# Substitutions in a minibinder against an actinomycete immunity protein

Target, an Immunity protein 63 domain-containing protein from Actinomycetes: MTTISNDKFIEAVVSAAHRKVIELSEEHIFFNGPDPQVMIHIWRKDGFYFSGTSERSYRPGGEIRANDLTTVKQWLVMELFDHLRLSLHLEDIGIAFRWLSPAPHWSQDLETGELLYEGSSTGIIADISTRAALNLPWFMKHSPERLFEIAHIESTKEVCQALFGMPRVPFAKPTDRQE

Starting minibinder: SRLEEILKRMSPDLLVVLAVMIMQRVSKQVEESEEVSDLRDQVNDIVEKDDFFEATKEETISLIMKLARML

Backbone model:
Amino acid sequence: MTTISNDKFIEAVVSAAHRKVIELSEEHIFFNGPDPQVMIHIWRKDGFYFSGTSERSYRPGGEIRANDLTTVKQWLVMELFDHLRLSLHLEDIGIAFRWLSPAPHWSQDLETGELLYEGSSTGIIADISTRAALNLPWFMKHSPERLFEIAHIESTKEVCQALFGMPRVPFAKPTDRQE
Amino acid sequence: SRLEEILKRMSPDLLVVLAVMIMQRVSKQVEESEEVSDLRDQVNDIVEKDDFFEATKEETISLIMKLARML
């Protein structure tokens, strides 16, 4: 059975970002985040998968809880996306993530933090004080493995197209009619 | 400004993506007006060029700054 501590994908992504996984238990790991004073944790508890950060204690607050490790892997690639590209000497596109609109059909219950797709529960809870509810659904359109591949695309235009389908004509065309 | 300095270091392709992203937010959050309509037309025009020339980089940055200030 694959545990969090022996998951080859998590190890590959973290290693590609020039970080080292530290095992607290078979179902709890951490590594340095983008800020070396901040640790990113991934753990499993009570049948759920979590990721969150810590600065002074090994016990992080959950930034995301999901029913499936796949979601946490998508989160992991999202969190490390810029560092993966930096390690390849490619353009950092992470500043653009701060301007993402909510993904179509996705919303968040502000009382519970749960992410909803077309009004229905997805089983994902995200910290309402972060951009997780805004950013993660865009990444969830792709498998974790595909996201990792996308992070290696050299062309900025192509990585943005692959990840978000941008740029494209996003608005009504008063001057660009098909006529 | 600090945003303008950050934008100057971005590739033209990233600037176009950013303009589209901010225009999407403006369209959702800001009441329609002649100014919003003009900005939308400018974003659409930039997206429809298949190649971005350096001469339009400064215009794109100015457009992004205007869009960001509406939010």

The binder had 71 residues, so all higher numbers below belong to the target. The site combined a hydrophobic surface (I95, A96, W99, L100, C160), an acidic edge (E91, D92) and a loop running through M166, P167, R168 and F171. The binder's helix 2 lay across it, with helix 3 beside F171.

All structures and changes in binding were computed, not measured. Each mutant was compared with the parent sequence, meaning the best design up to that point.

## Q24E and E32D

Q24E with E32D was a predicted improvement. In helix 2, Q24 had rested against F171; glutamate kept that contact and added a salt bridge to R168. Loop residue 32 went from no stable contact to grazing P174, so the new charge pair was the likelier cause. Both substitutions were kept.

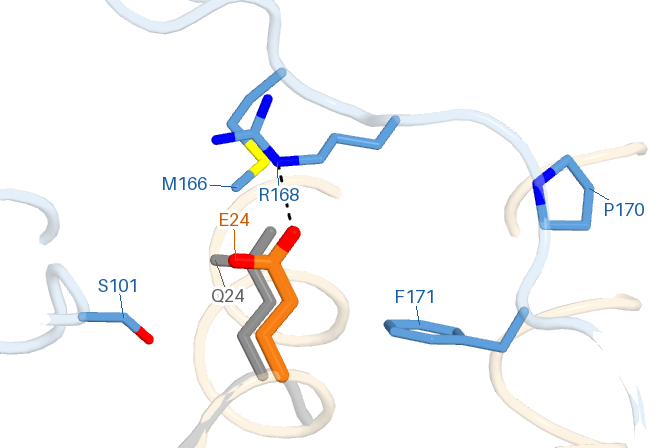
Q24E near R168 and F171, with the old side chain gray, the new one orange and target residues blue. Dashes in these pictures mark polar contacts in a single prediction; the text counts only contacts that most of the models share.

## M10K, S27N and F52W

It seemed that M10K, S27N and F52W together favored predicted binding. Loop residue 10 traded packing on I95 for a salt bridge with D92, at the acidic edge. In another loop, F52 had made no lasting contact, whereas the larger tryptophan reached K157 and P167. Either gain could have outweighed V16 leaving P167. Residue 27 only brushed F171, before and after. This became the parent sequence.

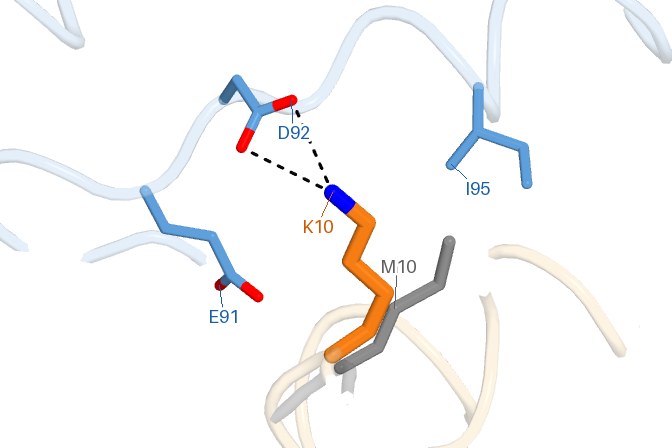
M10K beside target E91, D92 and I95.

## V17I, L18V, K28Q and S37E

For V17I, L18V, K28Q and S37E, the computed call was improved binding. In helix 2, I17 retained valine's contacts with C160 and M166, perhaps filling the space better. Residue 18 shifted from I95 and A96 to A96 and W99, while Q28 turned a glancing contact with S101 into a hydrogen bond. Residue 37 stayed off the target. L14 also gained I95 and M21 gained W99, suggesting a snugger hydrophobic fit, although D13 lost T156. All four were carried forward.

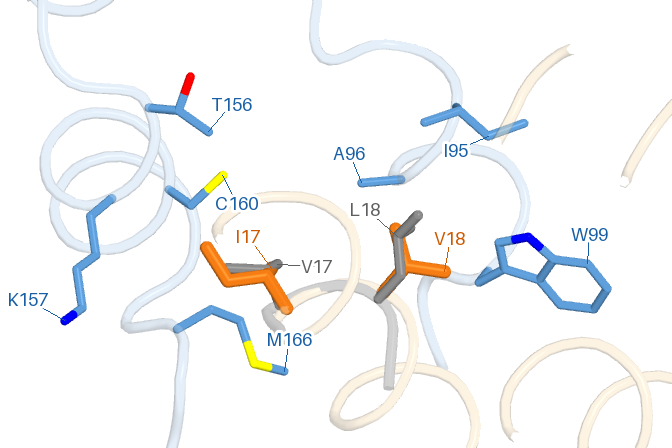
V17I and L18V among target A96, W99, C160 and M166.

## R2A, E5A and I6E

What R2A, E5A and I6E did, basically, was leave predicted binding as it was. These helix 1 changes removed charges at 2 and 5, neither of which engaged the target. E6 still lay against I95 and added a salt bridge to R98, while M21 exchanged W99 and L100 for F164. Gains and losses may have cancelled, and the parent sequence stayed.

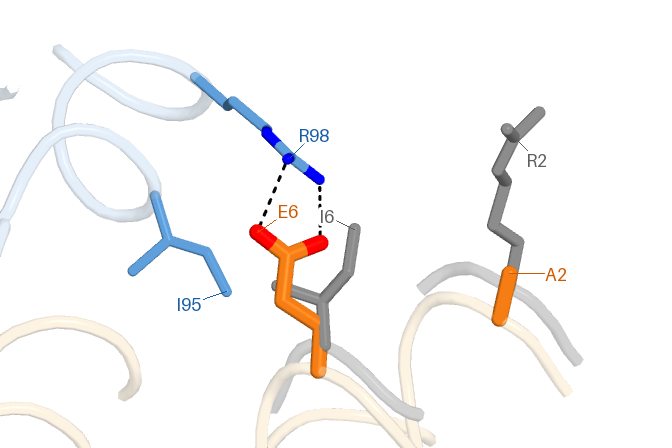
I6E and R2A, shown with target I95 and R98.

## S11D, E34V and R40K

Introduced together, S11D, E34V and R40K loosened modelled binding and were dropped. S11, in the loop before helix 2, had hydrogen-bonded to E91 through both backbone and side chain. Aspartate kept the backbone bond but turned its side chain to T156. It also placed a negative charge beside E91, a plausible cost. K40 contacted F171 as arginine had, and residue 34 remained away from the target.

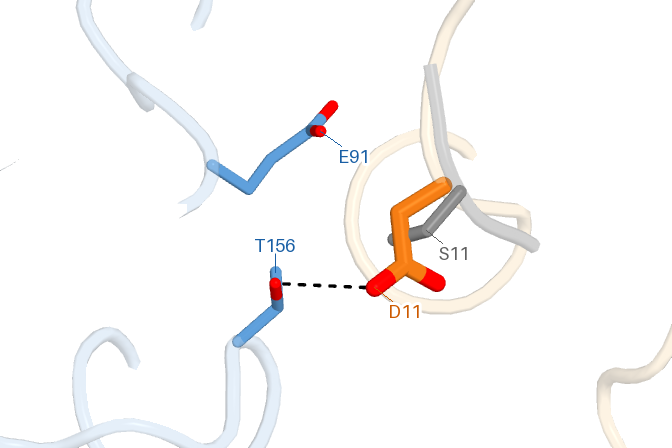
S11D next to target E91 and T156.

## M21Q and E34Q

The predicted effect of M21Q and E34Q was to weaken binding, so neither was kept. M21, midway along helix 2, had nestled among A96, W99, L100 and M166. Glutamine held only A96, adding a hydrogen bond to its backbone, and the E24–R168 bridge disappeared. With residue 34 still out of contact, a polar amide in this greasy patch was the likely problem.

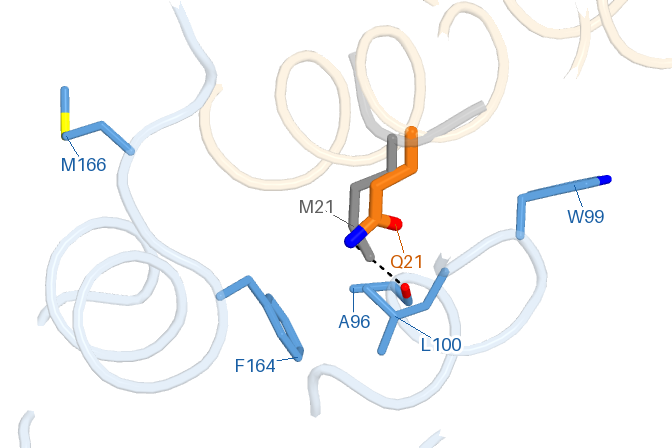
M21Q amid target A96, W99, L100 and M166.

## K10R, E37D and N44L

K10R, E37D and N44L amounted to a neutral change in the prediction. Arginine preserved the D92 bridge, and residue 37 remained clear of the target. In helix 3, leucine gave up N44's packing on P170 and F171 and its bond to the F171 backbone, merely skimming V169. E24 lost F171 too. The contacts did not explain why this cost so little. The parent sequence was retained.

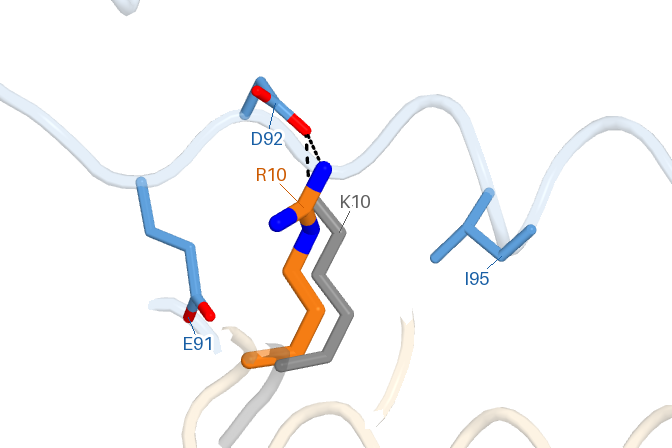
K10R with target E91, D92 and I95.

## K10Q and E37R

K10Q with E37R appeared unfavorable to computed binding and was discarded. Glutamine settled against I95 without the D92 bridge, and I6 lost I95. New packing on P174 by R37 and D32 did not compensate. Since lysine and arginine had both served at 10, the missing positive charge was a reasonable suspect, though the charge reversal at 37 could have contributed.

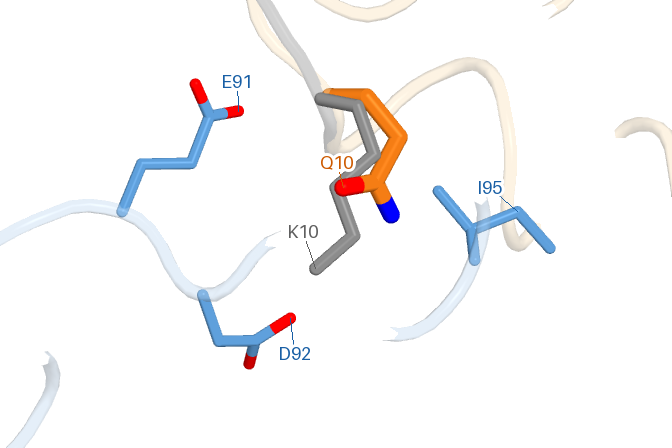
K10Q near target D92 and I95.

## S11R, M23L, R40V and N44V

The call on S11R, M23L, R40V and N44V was much weaker predicted binding. The mutant could not be placed reliably on the target, so its contacts were unknown. It had replaced the small serine bonded to E91, along with M23, R40 and N44, all of which had rested on F171. Either end of the interface might have suffered. It was set aside.

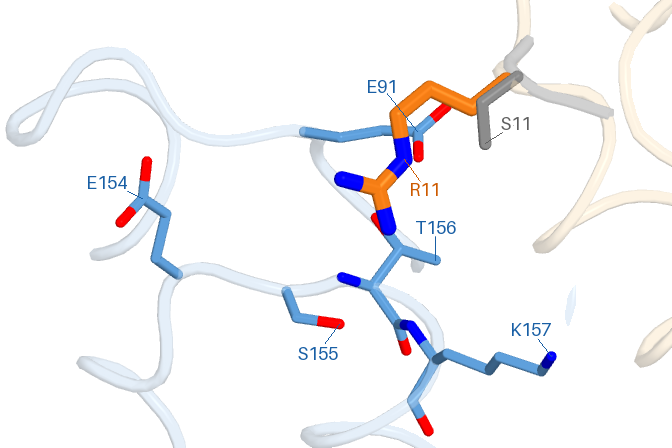
S11R laid onto the parent's pose, near target E91, T156 and K157.

## L7I, S11F, M21A and E37R

In essence, L7I, S11F, M21A and E37R sharply reduced expected binding, again leaving no trustworthy pose. Phenylalanine lacked serine's hydroxyl for E91, and alanine was presumably too short to fill M21's place. L7 had only grazed I95, and E37 had made no stable contact. Blame could not be divided, and none was kept.

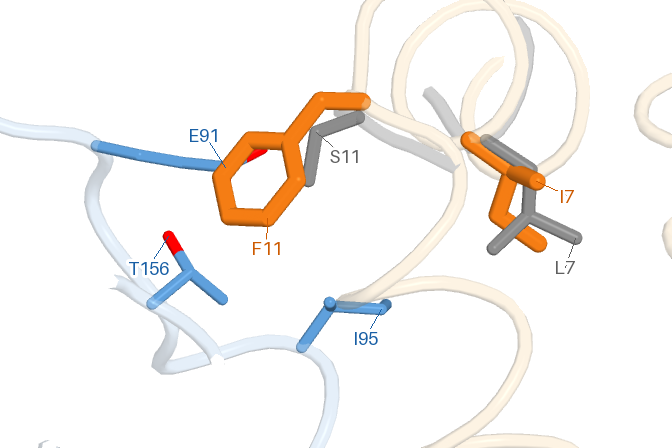
S11F and L7I laid onto the parent's pose, beside target E91, I95 and T156.

## I17V, E24Q, N44K and V47T

Built into the parent sequence, I17V, E24Q, N44K and V47T loosened predicted binding and were not adopted. Restoring glutamine at 24 exchanged the R168 bridge and F171 contact for packing on M166. V17 kept C160 but swapped M166 for P167, which W52 lost. K44 left the target, and residue 47 stayed off it. As N44L had been tolerated, the reversions in helix 2 looked the likelier causes.

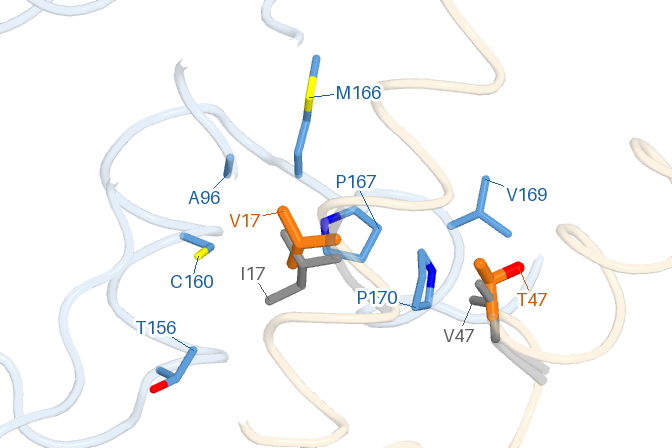
I17V and V47T with target C160, M166, P167 and P170.

## L3M, L14Y and E24D

What L3M, L14Y and E24D did to modelled binding was weaken it greatly. Residue 3 moved from W99 to R98. Tyrosine kept L14's contacts with E91, I93, I95 and T156, adding packing and a backbone hydrogen bond at A96. The shorter D24 bonded to S101 and touched P167 and F171, but missed R168. M21 also lost M166 and W52 lost P167, so the bulky ring may have unsettled the fit. The parent sequence stood.

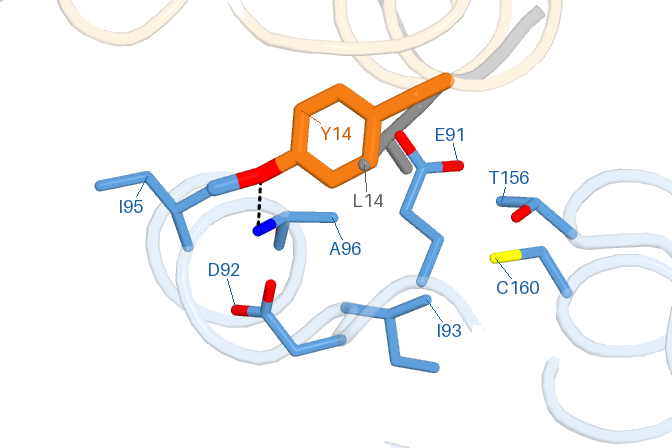
L14Y among target E91, I93, I95, A96 and T156.

## S11P, E24D and D41Y

S11P, E24D and D41Y were a large predicted setback and were dropped. Proline, lacking both a backbone NH and a hydroxyl, touched E91 without serine's hydrogen bonds. D24 again turned to S101, leaving R168 and F171, which suggested that reach mattered as well as charge. Residue 41 stayed out of contact. L14 lost E91 and T156, and new polar contacts from K10 and D13 did not make up the difference.

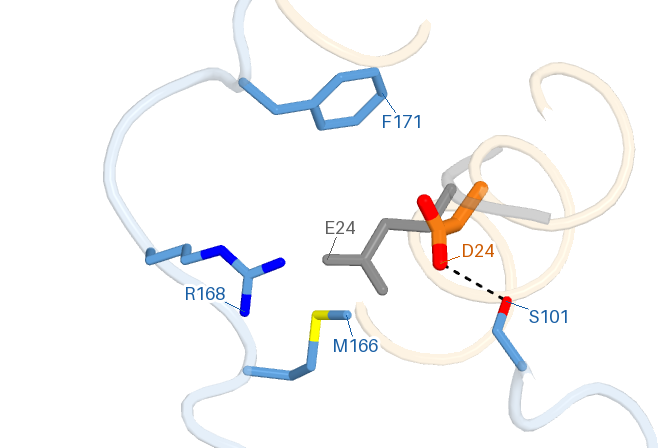
E24D near target S101, R168 and F171.

## V18A, M21Y, N44D and L71I

V18A, M21Y, N44D and L71I seemed to work against predicted binding. A18 held W99 but lost A96. Y21 kept A96 and L100 and reached F164, P167 and the G165 backbone, yet left W99 and M166. D44 added a backbone bond to A172, and residue 71 still just brushed W99. The E24–R168 bridge and W52–P167 contact vanished, perhaps because tyrosine shifted the target loop. None was carried forward.

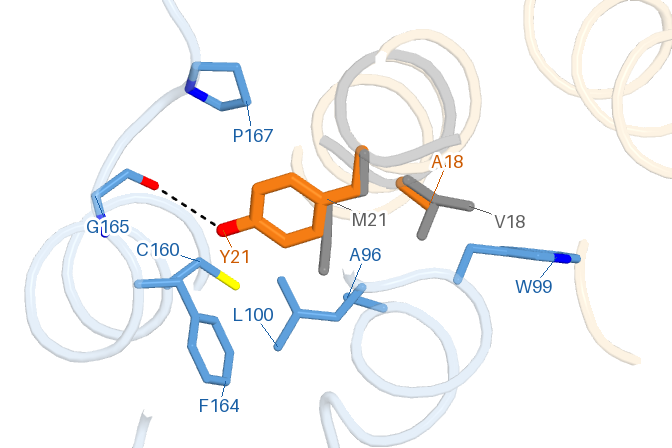
M21Y and V18A with target A96, W99, L100, F164 and P167.

## L14A, V18W, Q28N and E48D

For L14A, V18W, Q28N and E48D, the prediction was weaker binding. A14 retained only T156. W18 spread over I93, I95 and A96, partly replacing leucine's contacts, but left W99. The shorter N28 lost the S101 hydrogen bond, and D48 lost a faint touch on P170. Moving bulk from 14 to 18 was apparently a poor exchange, and the parent sequence remained.

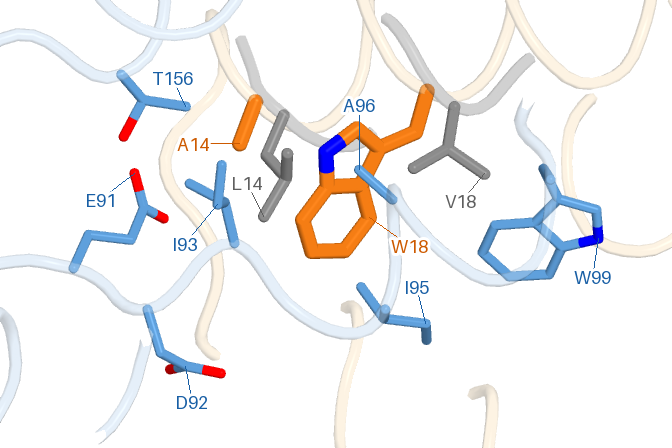
L14A and V18W against target I93, I95, A96, W99 and T156.

## The resulting design

The best design overall was the third mutant: SRLEEILKRKSPDLLVIVAVMIMERVNQQVEDSEEVEDLRDQVNDIVEKDDWFEATKEETISLIMKLARML

It carried M10K, V17I, L18V, Q24E, S27N, K28Q, E32D, S37E and F52W. Its modelled interface was confident, and its predicted binding was far better than that of the starting design.

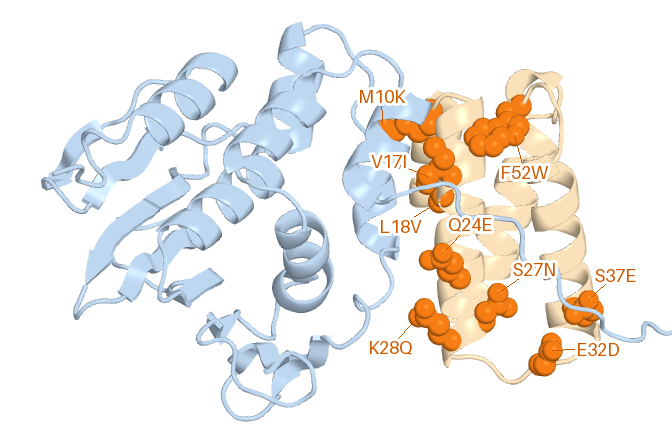
The final complex, with the target pale blue, the binder pale orange and the changed side chains as orange spheres.

## What this target wants from a binder

Because substitutions came in groups, the preferences at single positions are inferences. The predictions favored a hydrophobic face on helix 2: medium-sized L14, I17 and V18, with flexible M21 among A96, W99, L100 and M166. Around it, they favored lysine or arginine at 10 for D92, serine at 11 for E91, glutamate at 24 for R168 and glutamine at 28 for S101. W52 covered K157 and P167, while M23, R40, V43 and N44 surrounded F171, although leucine was tolerated at 44.

The predictions argued against replacing S11 or M21, shortening or neutralizing E24, removing the charge at 10, and putting alanine or large aromatics at 14 or 18. New hydrogen bonds did not rescue mutants that had lost the central packing or the R168 bridge.